The target is a mitogen-activated protein kinase from Bdelloidea.

Target sequence: MATDANTDQTQWHTVTCNGFNFTLPIRYKDPDHIGQGAFGSVIRATDTKTNKQVAIKKIRNPFPSHEHAKRTYRELKLLIHLNQQDTQIVQIYNVFTPDQHVNQFQTLYFILEYYPYDLHQFIKRNKSITEEHIKLIIYSLFRGLKFMHSAGVIHRDLKPSNIGIDDNCNVAVSFTNSTNECKI

Starting binder sequence: DDDDDDDFDYRNIAKVILMMFQAFKKFAKENGGDDDDEELAEDAASLFLKIAAASDDEELLEAFLQ

In silico complex, binder last:
């Protein structure tokens, strides 16, 4: 039996989700496709090391052009800059690539905090949201905005679809759909 | 064991930033490279060193110097 002494060696597996291949560390299992964007797919997965759900954003071909590379770097730098718990900002946990060298660098994965709904969906599907819930959501959003402002960041595209929410009305601002709309 | 509570993986993130640094240096040398590529390379190097210093990780520093 393998021991924990060598558990830091990354082992990879490839899973297929909606016809797309994701080459992930083996700790990420049970993928489910949750979105498709211009720059790639987003899946939900279980992180077996923490027993938490995570969102995994696949960025395909981050370096086929200067503009894609610069945009990808700026998004990563922004997420690192804002990385602090209890801030009402969707957090990045990790970033990885299965590619070994810069000349082969075709795929990048962002591991992000998972929120099952965006606020647009939540309001649309839940017509009986109480005034108390609305107050909690608004309060949490102001806390998130205050944190971003204190860190020198202005969100230029804040809208309900960029706000993650769960069944307990925990709220976080997401940058997944607004990669070029924020500046430090 | 105490696994850092927040799952933020400084080593793996630093590895990716190093690859991005190398990519921007390569772009700066290519036809059509510009001052922005060199600025982003310097910015990525600074971010990498900041992460390495904050984590007190000598292996990251050695990887950069290679």
């Amino acid at each position: 039996m393998a021991t924990d002494a060598n558990t830091d060696q990354t082992q990879w597996h490839t899973v297929t989700c909606n016809g797309f291949n994701f080459t992930l560390p083996i700790r990420y299992k049970d993928p489910d496709h949750i979105g498709q964007g211009a720059f790639g797919s987003v899946i939900r997965a279980t992180d077996t090391k923490t027993n938490k759900q995570v969102a995994i954003k696949k960025i395909r071909n981050p370096f086929p052009s200067h503009e894609h590379a610069k945009r990808t770097y700026r998004e990563l730098k922004l997420l690192i800059h804002l990385n602090q718990q209890d801030t009402q900002i969707v957090q990045i946990y990790n970033v990885f690539t299965p590619d070994q060298h810069v000349n082969q660098f075709q795929t990048l994965y962002f591991i992000l905090e998972y929120y099952p709904y965006d606020l647009h969906q939540f309001i649309k599907r839940n017509k009986s949201i109480t005034e108390e819930h609305i107050k909690l959501i608004i309060y949490s959003l102001f806390r998130g905005l205050k944190f971003m402002h204190s860190a020198g960041v202005i969100h230029r595209d804040l809208k309900p679809s960029n706000i993650g929410i769960d069944d307990n009305c925990n709220v976080a601002v997401s940058f997944t759909n607004s990669t070029n709309e924020c500046k430090i | 064991d105490d696994d850092d509570d927040d799952d933020f993986d400084y080593r793996n993130i630093a590895k990716v930033i190093l690859m991005m640094f190398q990519a921007f240096k390569k772009f700066a040398k290519e036809n059509g490279g510009d001052d922005d590529d060199e600025e982003l390379a310097e910015d990525a190097a600074s971010l990498f060193l900041k992460i390495a210093a904050a984590s007190d990780d000598e292996e990251l520093l050695e990887a950069f110097l290679q």

Every structure here is a computed model, and whether a change strengthens, weakens or maintains binding is likewise calculated, not measured.

The first mutant carries F27→M in the binder's first helix, where the phenylalanine lies against the target's F63, H66 and A69. Predicted affinity is higher, and this becomes the running best. Of those partners the methionine keeps only H66, and the binder's D36 loses its salt bridge to target K70. The contacts do not explain the gain, though a flexible side chain may fit this spot more easily than a rigid ring.

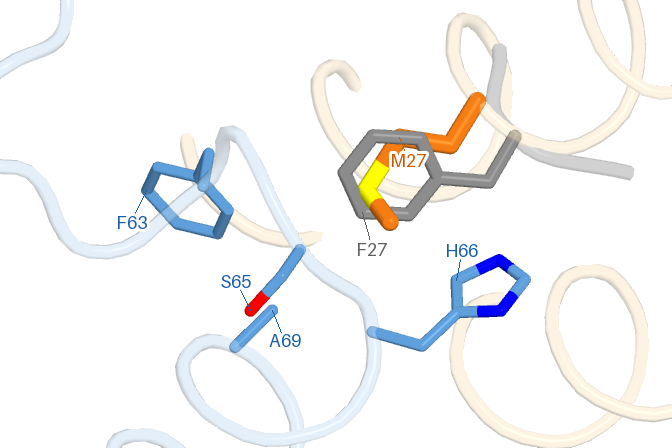
F27→M beside target F63, S65, H66 and A69, with the old side chain in gray, the new one in orange and target residues in blue. The close-ups each come from a single predicted structure, whose polar contacts are dashed; the text counts only contacts that most of the models share.

D43→H, in the second helix, replaces an aspartate that hydrogen-bonds to the target's Y73 and forms a salt bridge with its K77. Computed binding goes down. Histidine still touches Y73 and keeps the backbone hydrogen bond, but the side-chain bond and the salt bridge are gone. A carboxylate probably suits this tyrosine and lysine better than a mostly neutral ring does.

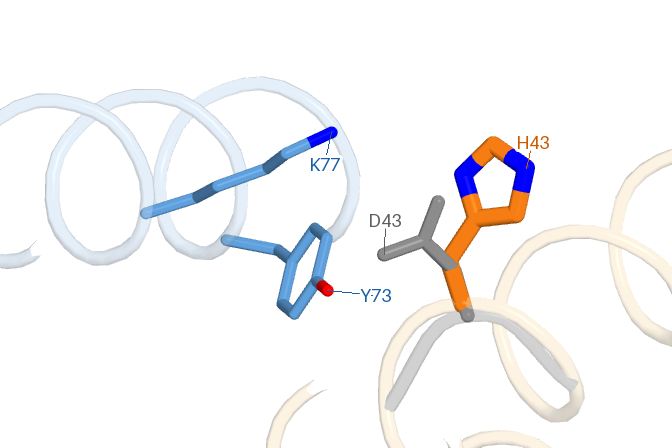
D43→H with target Y73 and K77.

D6→N removes a charge from the binder's acidic N-terminal loop, at a position with no lasting hold on the target. Predicted affinity is essentially unchanged, and the running best stays. The asparagine finds no partner either, so the charge seems to matter little here.

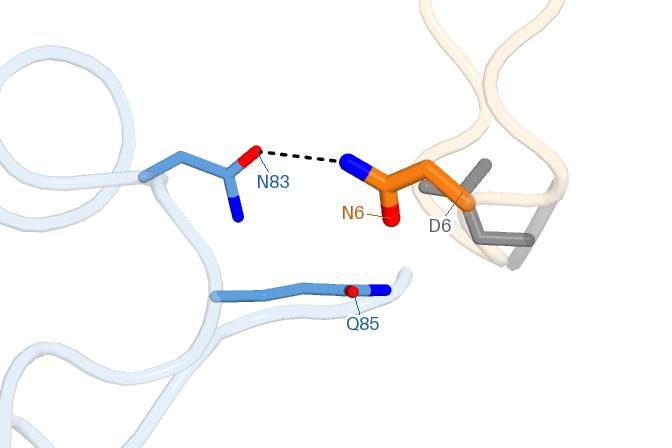
D6→N near target N83 and Q85.

The next mutant pairs D6→W with D34→S, replacing two loop aspartates that both stand clear of the target. Computed binding holds about level, and neither is kept. S34 remains free, while the tryptophan spreads across the target's Q84, Q85, Q91 and Y93. Covering this largely polar surface may repay little of the cost of displacing its water.

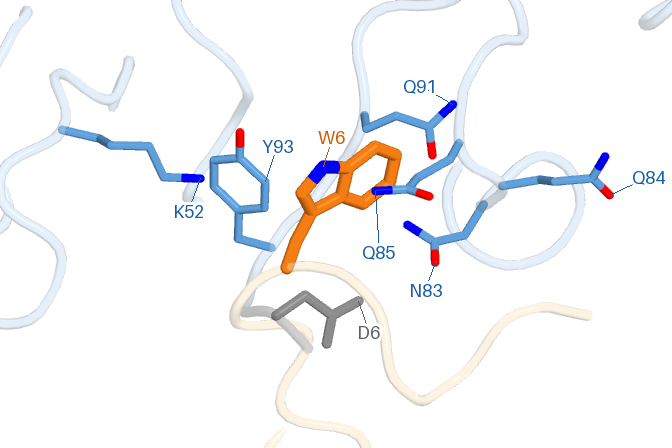
D6→W among target K52, N83, Q84, Q85, Q91 and Y93.

Q22→G and D37→N alter one residue in each of the first two helices. Q22 rests against the target's V102, and D37 hydrogen-bonds to its H66. Predicted affinity hardly moves, so both are left behind. Glycine only grazes V102, while asparagine preserves the bond to H66. This suggests that the V102 contact is dispensable and that the H66 bond needs no negative charge.

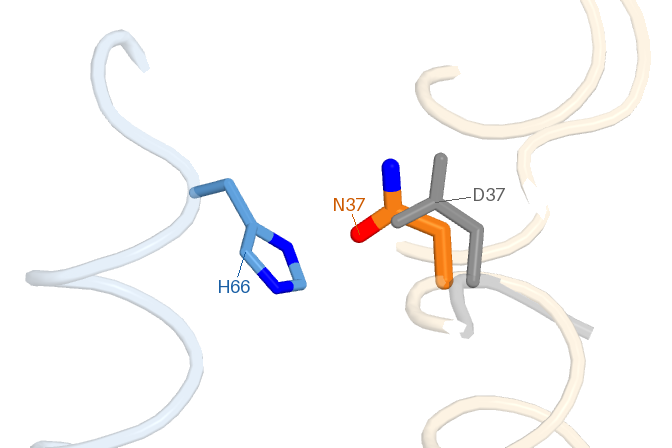
D37→N with target H66.

D4→W changes another N-terminal aspartate that has no regular partner on the target. Predicted affinity increases, and the substitution is carried forward. The tryptophan lies against target N83, and its binder neighbors gain hydrogen bonds, D5 through its backbone to N83 and D6 to Q85. The benefit may come from settling the whole loop onto the target.

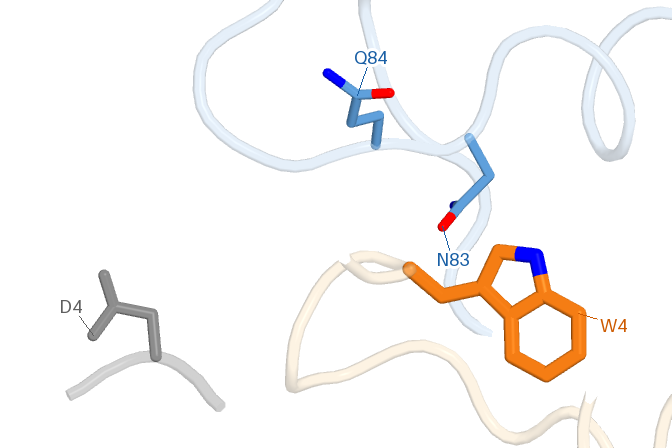
D4→W near target N83 and Q84, with the old binder overlaid on the new pose.

A23→S and A44→M replace two helical alanines. A23 faces the target's F63 and F105, while A44 touches its Y73 and makes a backbone hydrogen bond to it. Predicted affinity is lower. Serine retains both phenylalanines, and methionine reaches F63 as well as Y73 but loses the hydrogen bond. Either a hydroxyl in an aromatic patch or crowding beside Y73 could be responsible.

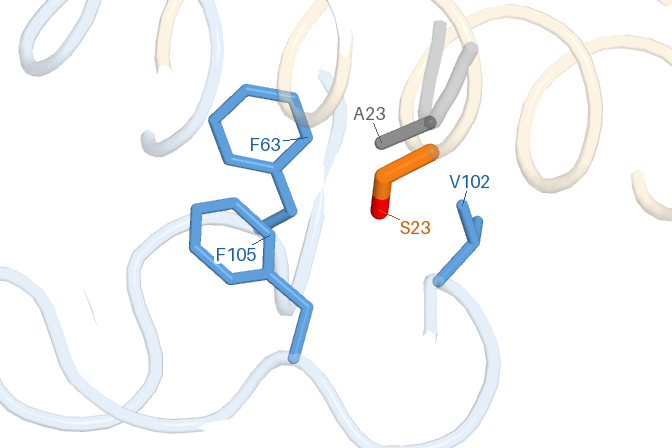
A23→S with target F63, V102 and F105.

F8→Y comes with R11→V. In the binder's loop, F8 nestles against the target's I80, N83 and I92, whereas R11 in the first helix has no settled contact. Computed binding goes down. The tyrosine trades I80 for Y93, V11 touches nothing, and the binder's W4, D5 and D6 lose their links to N83 and Q85. The added hydroxyl may displace the ring and the loop with it, although valine's weaker helix preference could also contribute.

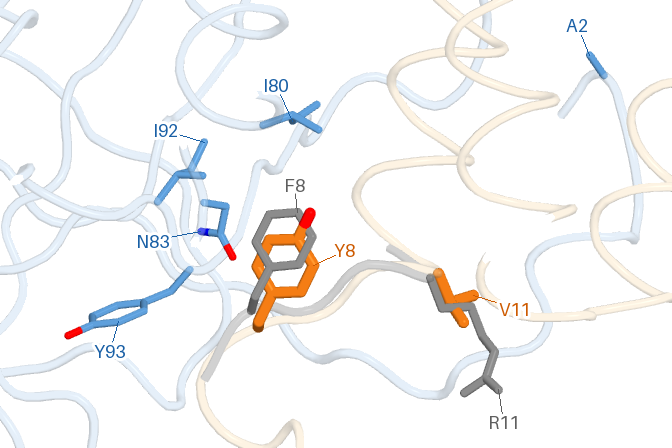
F8→Y and R11→V, with target A2, I80, N83, I92 and Y93.

D9→E and A23→L each lengthen a side chain. D9, just before the first helix, pairs its backbone with the target's strand at Y93 and hydrogen-bonds to N94, while A23 sits against target F63 and F105. Computed binding goes up, and both enter the running best. Glutamate keeps the backbone pairing and reaches the target's R27 and K49 to form salt bridges. Leucine adds V102 to the two phenylalanines. Better charge pairing and fuller hydrophobic packing are both plausible causes, and this mutant cannot separate them.

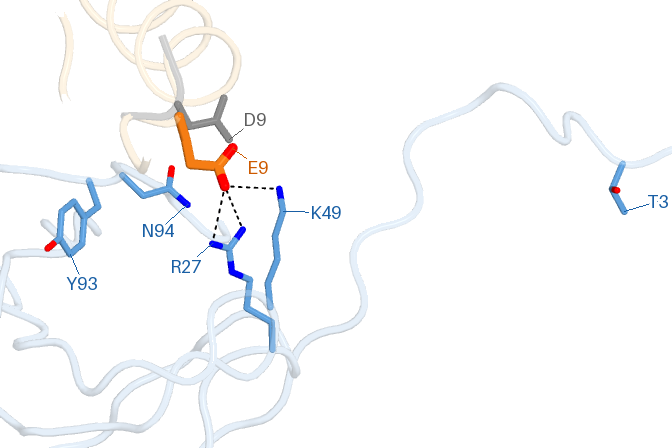
D9→E with target T3, R27, K49, Y93 and N94.

F8→M, E9→K, D36→N and A44→R arrive together. F8 occupies the target's I80, N83 and I92 patch, E9 holds its R27, K49 and Y93, A44 adjoins its Y73, and D36 is unengaged. Predicted affinity decreases sharply, and the binder moves on the target. M8, N36 and R44 have no stable contacts, and K9 merely leans on Y93. A lysine is probably repelled by R27 and K49, but the losses at binder positions 8 and 44 may matter as much.

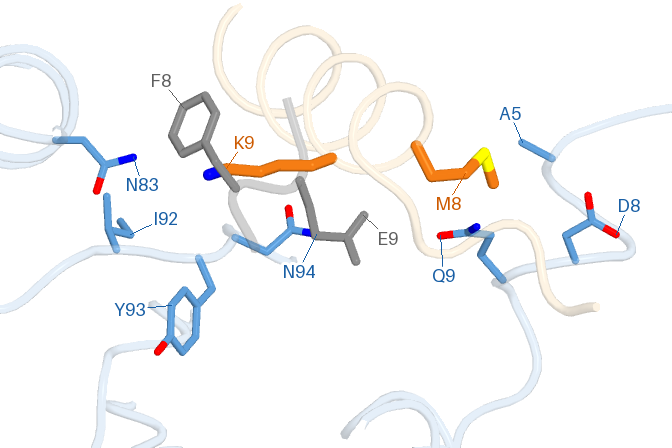
E9→K and F8→M, with target A5, D8, Q9, N83, I92, Y93 and N94.

E9→Q, N12→Y, V16→T and M20→I run from the loop along the first helix. On the target, E9 bridges to R27 and K49, N12 hydrogen-bonds to N94, V16 touches V95 and F96, and M20 reaches F63, L76, F105 and L108. Computed binding goes down steeply, and the binder is repositioned. Q9 forms no salt bridges, and Y12 leaves N94 for the target's D8, T10, W12 and F96. T16 loses F96, and I20 exchanges the two leucines for Y73. The lost charge and poorer filling of the hydrophobic surface are both likely contributors.

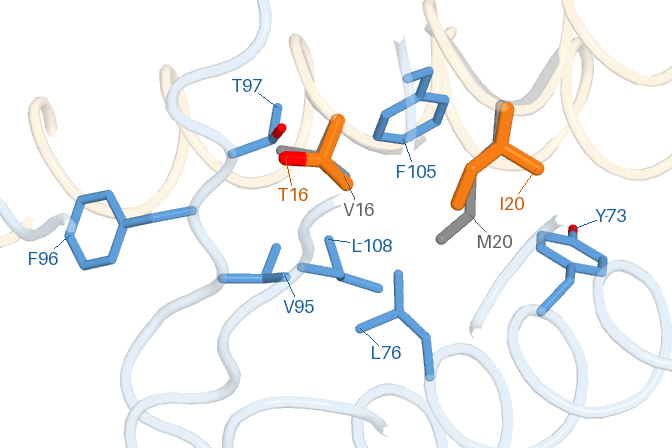
M20→I and V16→T, with target Y73, L76, V95, F96, T97, F105 and L108.

Another mutant combines E9→D, L23→F, D36→S and I51→F. E9 engages the target's R27, K49 and Y93, and L23 meets its F63, V102 and F105. In the second helix, D36 is free and I51 touches target I80. Predicted affinity is much lower. D9 scarcely reaches N94 and makes no salt bridge, while F23 keeps F63 but swaps V102 and F105 for A69. F51 stays on I80, and S36 gains a hydrogen bond to target K70. Aspartate appears too short for the basic pair, though the added rings may share the blame.

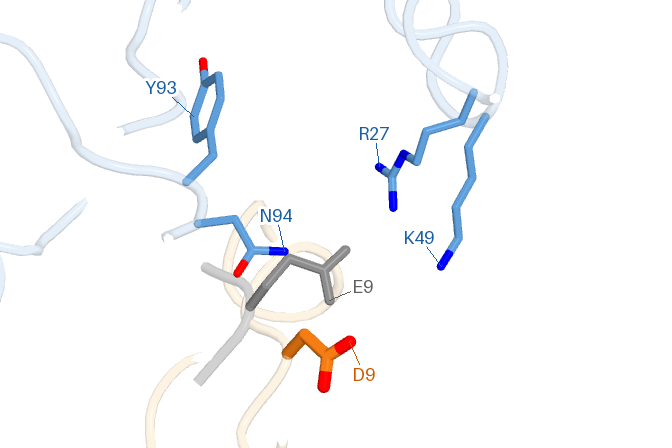
E9→D with target R27, K49, Y93 and N94.

E9→N, on its own, puts a short neutral amide in place of the glutamate that pairs with target R27, K49 and Y93. Predicted affinity decreases. The backbone bond to Y93 survives, but the salt bridges vanish, as do the hydrogen bonds from the binder's D5 and D6. With no other substitution involved, this is the clearest sign that glutamate's charge and reach matter.

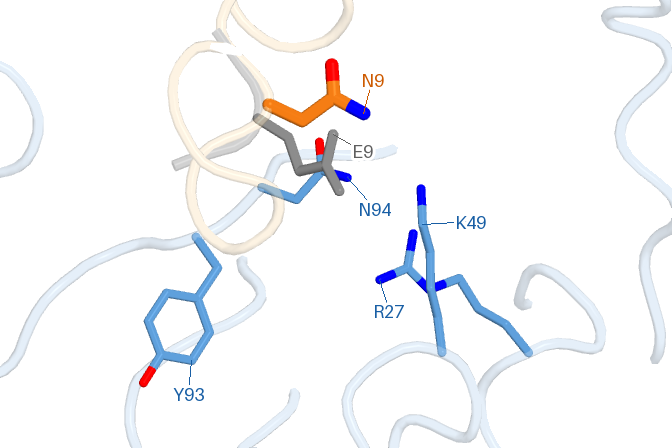
E9→N with target R27, K49, Y93 and N94.

D1→N, I17→L, Q22→R and E59→A are spread along the binder. D1 at the N-terminus and E59 in the third helix lie off the interface. I17 only brushes the target's L76 and I80, and Q22 rests on its V102. Predicted affinity is higher, and all four are carried forward. Leucine settles against target Y73 and L76, R22 hardly meets V102, and N1 and A59 remain unengaged. A snugger fit at 17 is the most visible explanation, but it is not isolated from the other changes, which also make the binder less negative.

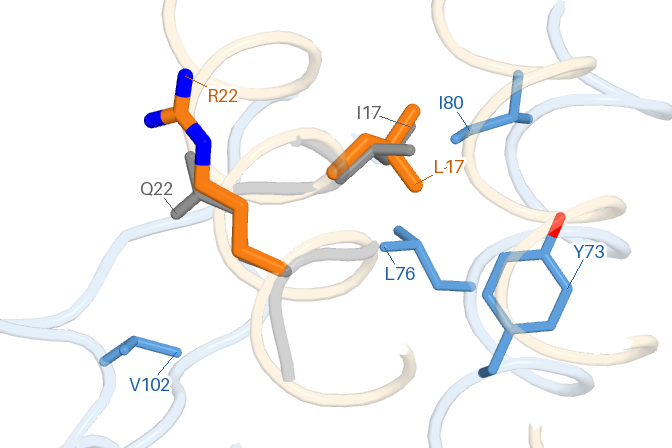
I17→L and Q22→R, with target Y73, L76, I80 and V102.

D5→N accompanies M20→F. D5 lies on the target's Y93 and bonds through its backbone to N83, while M20 sits among target F63, Y73 and F105. Computed binding goes down. N5 keeps both interactions and adds Q85. F20 leaves F63 and extends to T72, L76 and L108, while the binder's L17 loses L76 and its D3 loses a backbone bond to Q85. The ring may be crowding its neighbors.

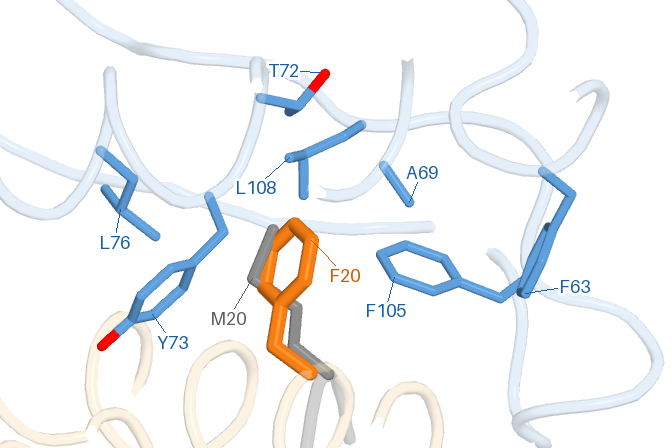
M20→F with target F63, A69, T72, Y73, L76, F105 and L108.

D7→E and I13→R affect the loop and the first helix. D7 forms a salt bridge with target K52 and touches Y93, and I13 fits against target I80, N94 and V95. Predicted affinity is far lower, and the binder sits differently. E7 loses its hold altogether, R13 gives up I80, and the backbone bonds of binder D3 and D5 break. A charge in isoleucine's largely nonpolar site is probably costly, though the lost salt bridge could count too.

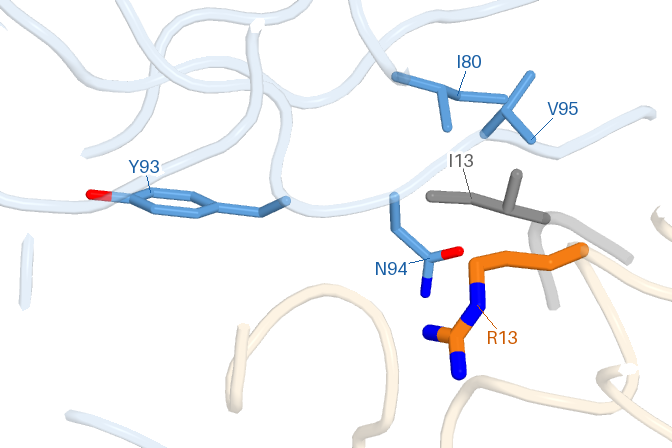
I13→R with target I80, Y93, N94 and V95.

M20→F now appears alone, replacing the methionine between the target's F63, Y73 and F105. Predicted affinity decreases. The ring keeps those partners and adds T72, L76 and L108, yet binder L17 loses Y73, F8 loses I92 and D3 loses its bond to Q85. This substitution thus lowers computed binding without D5→N, perhaps because its rigid bulk unseats other parts of the binder.

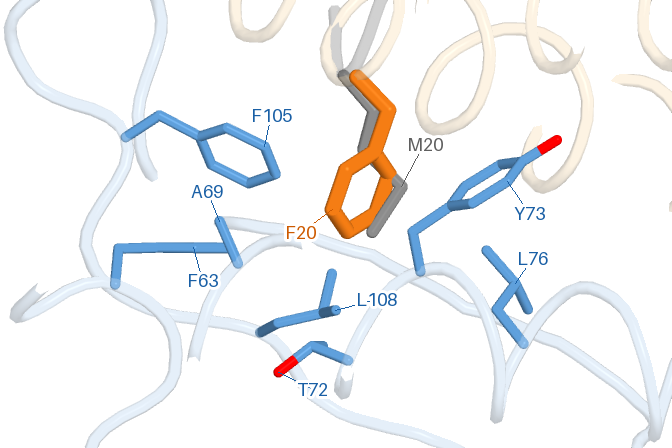
M20→F alone, with target F63, A69, T72, Y73, L76, F105 and L108.

E9→S and A44→T introduce small hydroxyl-bearing side chains. E9 bridges to target R27 and K49 and pairs with Y93, and A44 sits close against target Y73. Computed binding goes down. Serine retains only the backbone pairing, and threonine touches Y73 without the backbone hydrogen bond. The missing salt bridges fit the other results at position 9, though a branched residue at 44 may add to the loss.

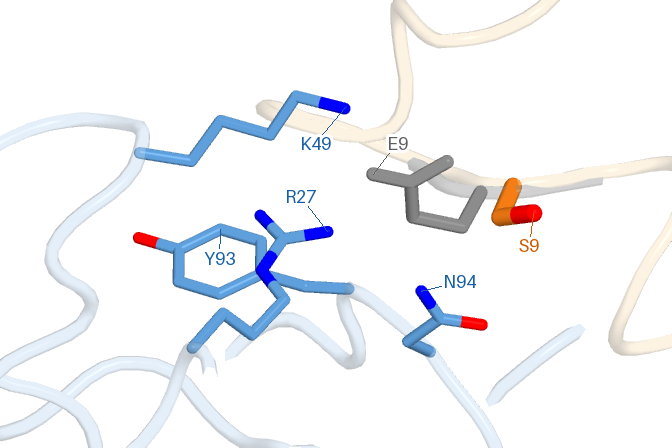
E9→S with target R27, K49, Y93 and N94.

The best design overall carries D1→N, D4→W, D9→E, I17→L, Q22→R, A23→L, F27→M and E59→A. Its predicted affinity is much higher than that of the starting binder, and its interface is modelled with confidence.

Final binder sequence: NDDWDDDFEYRNIAKVLLMMFRLFKKMAKENGGDDDDEELAEDAASLFLKIAAASDDEALLEAFLQ

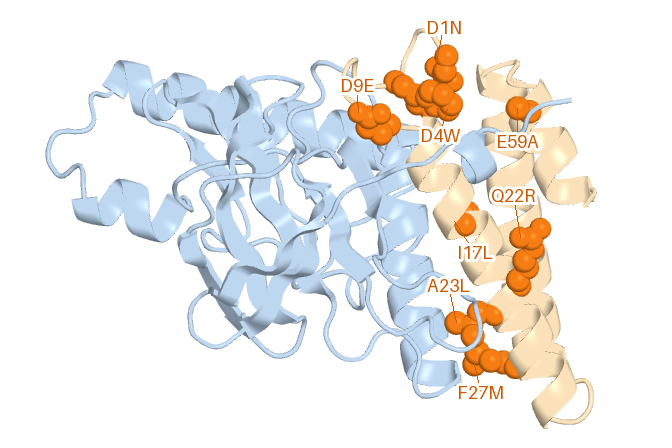
The whole final complex, with the target in pale blue, the binder in pale orange and side chains that differ from the start as orange spheres.

The predictions favor a first helix that presents nonpolar side chains of moderate size. Binder I13 and V16 cover the target's I80, V95 and F96, L17 meets Y73 and L76, and M20 and L23 lie against F63 and F105. Methionine is preferred to phenylalanine at both 20 and 27, so more bulk is no guarantee of higher predicted affinity.

In the binder's loop, they favor glutamate at 9, which reaches target R27 and K49 while its backbone pairs with Y93. Keeping D7 beside target K52 and F8 beside I80 and I92 also looks prudent. Tryptophan at 4 helps in the model, perhaps indirectly, since it has no firm contact in the final complex. On the second helix, the favored arrangement is aspartate at 43 for target Y73 and K77, with a small alanine at 44.

Shortening or neutralizing binder E9, replacing D43 with histidine and putting phenylalanine at 20 are best avoided. Polar residues at 13, 16 or 23 and larger ones at 44 also accompany lower computed binding, though only in combined mutants. Binder positions 6, 22, 34 and 37 appear the most tolerant of change.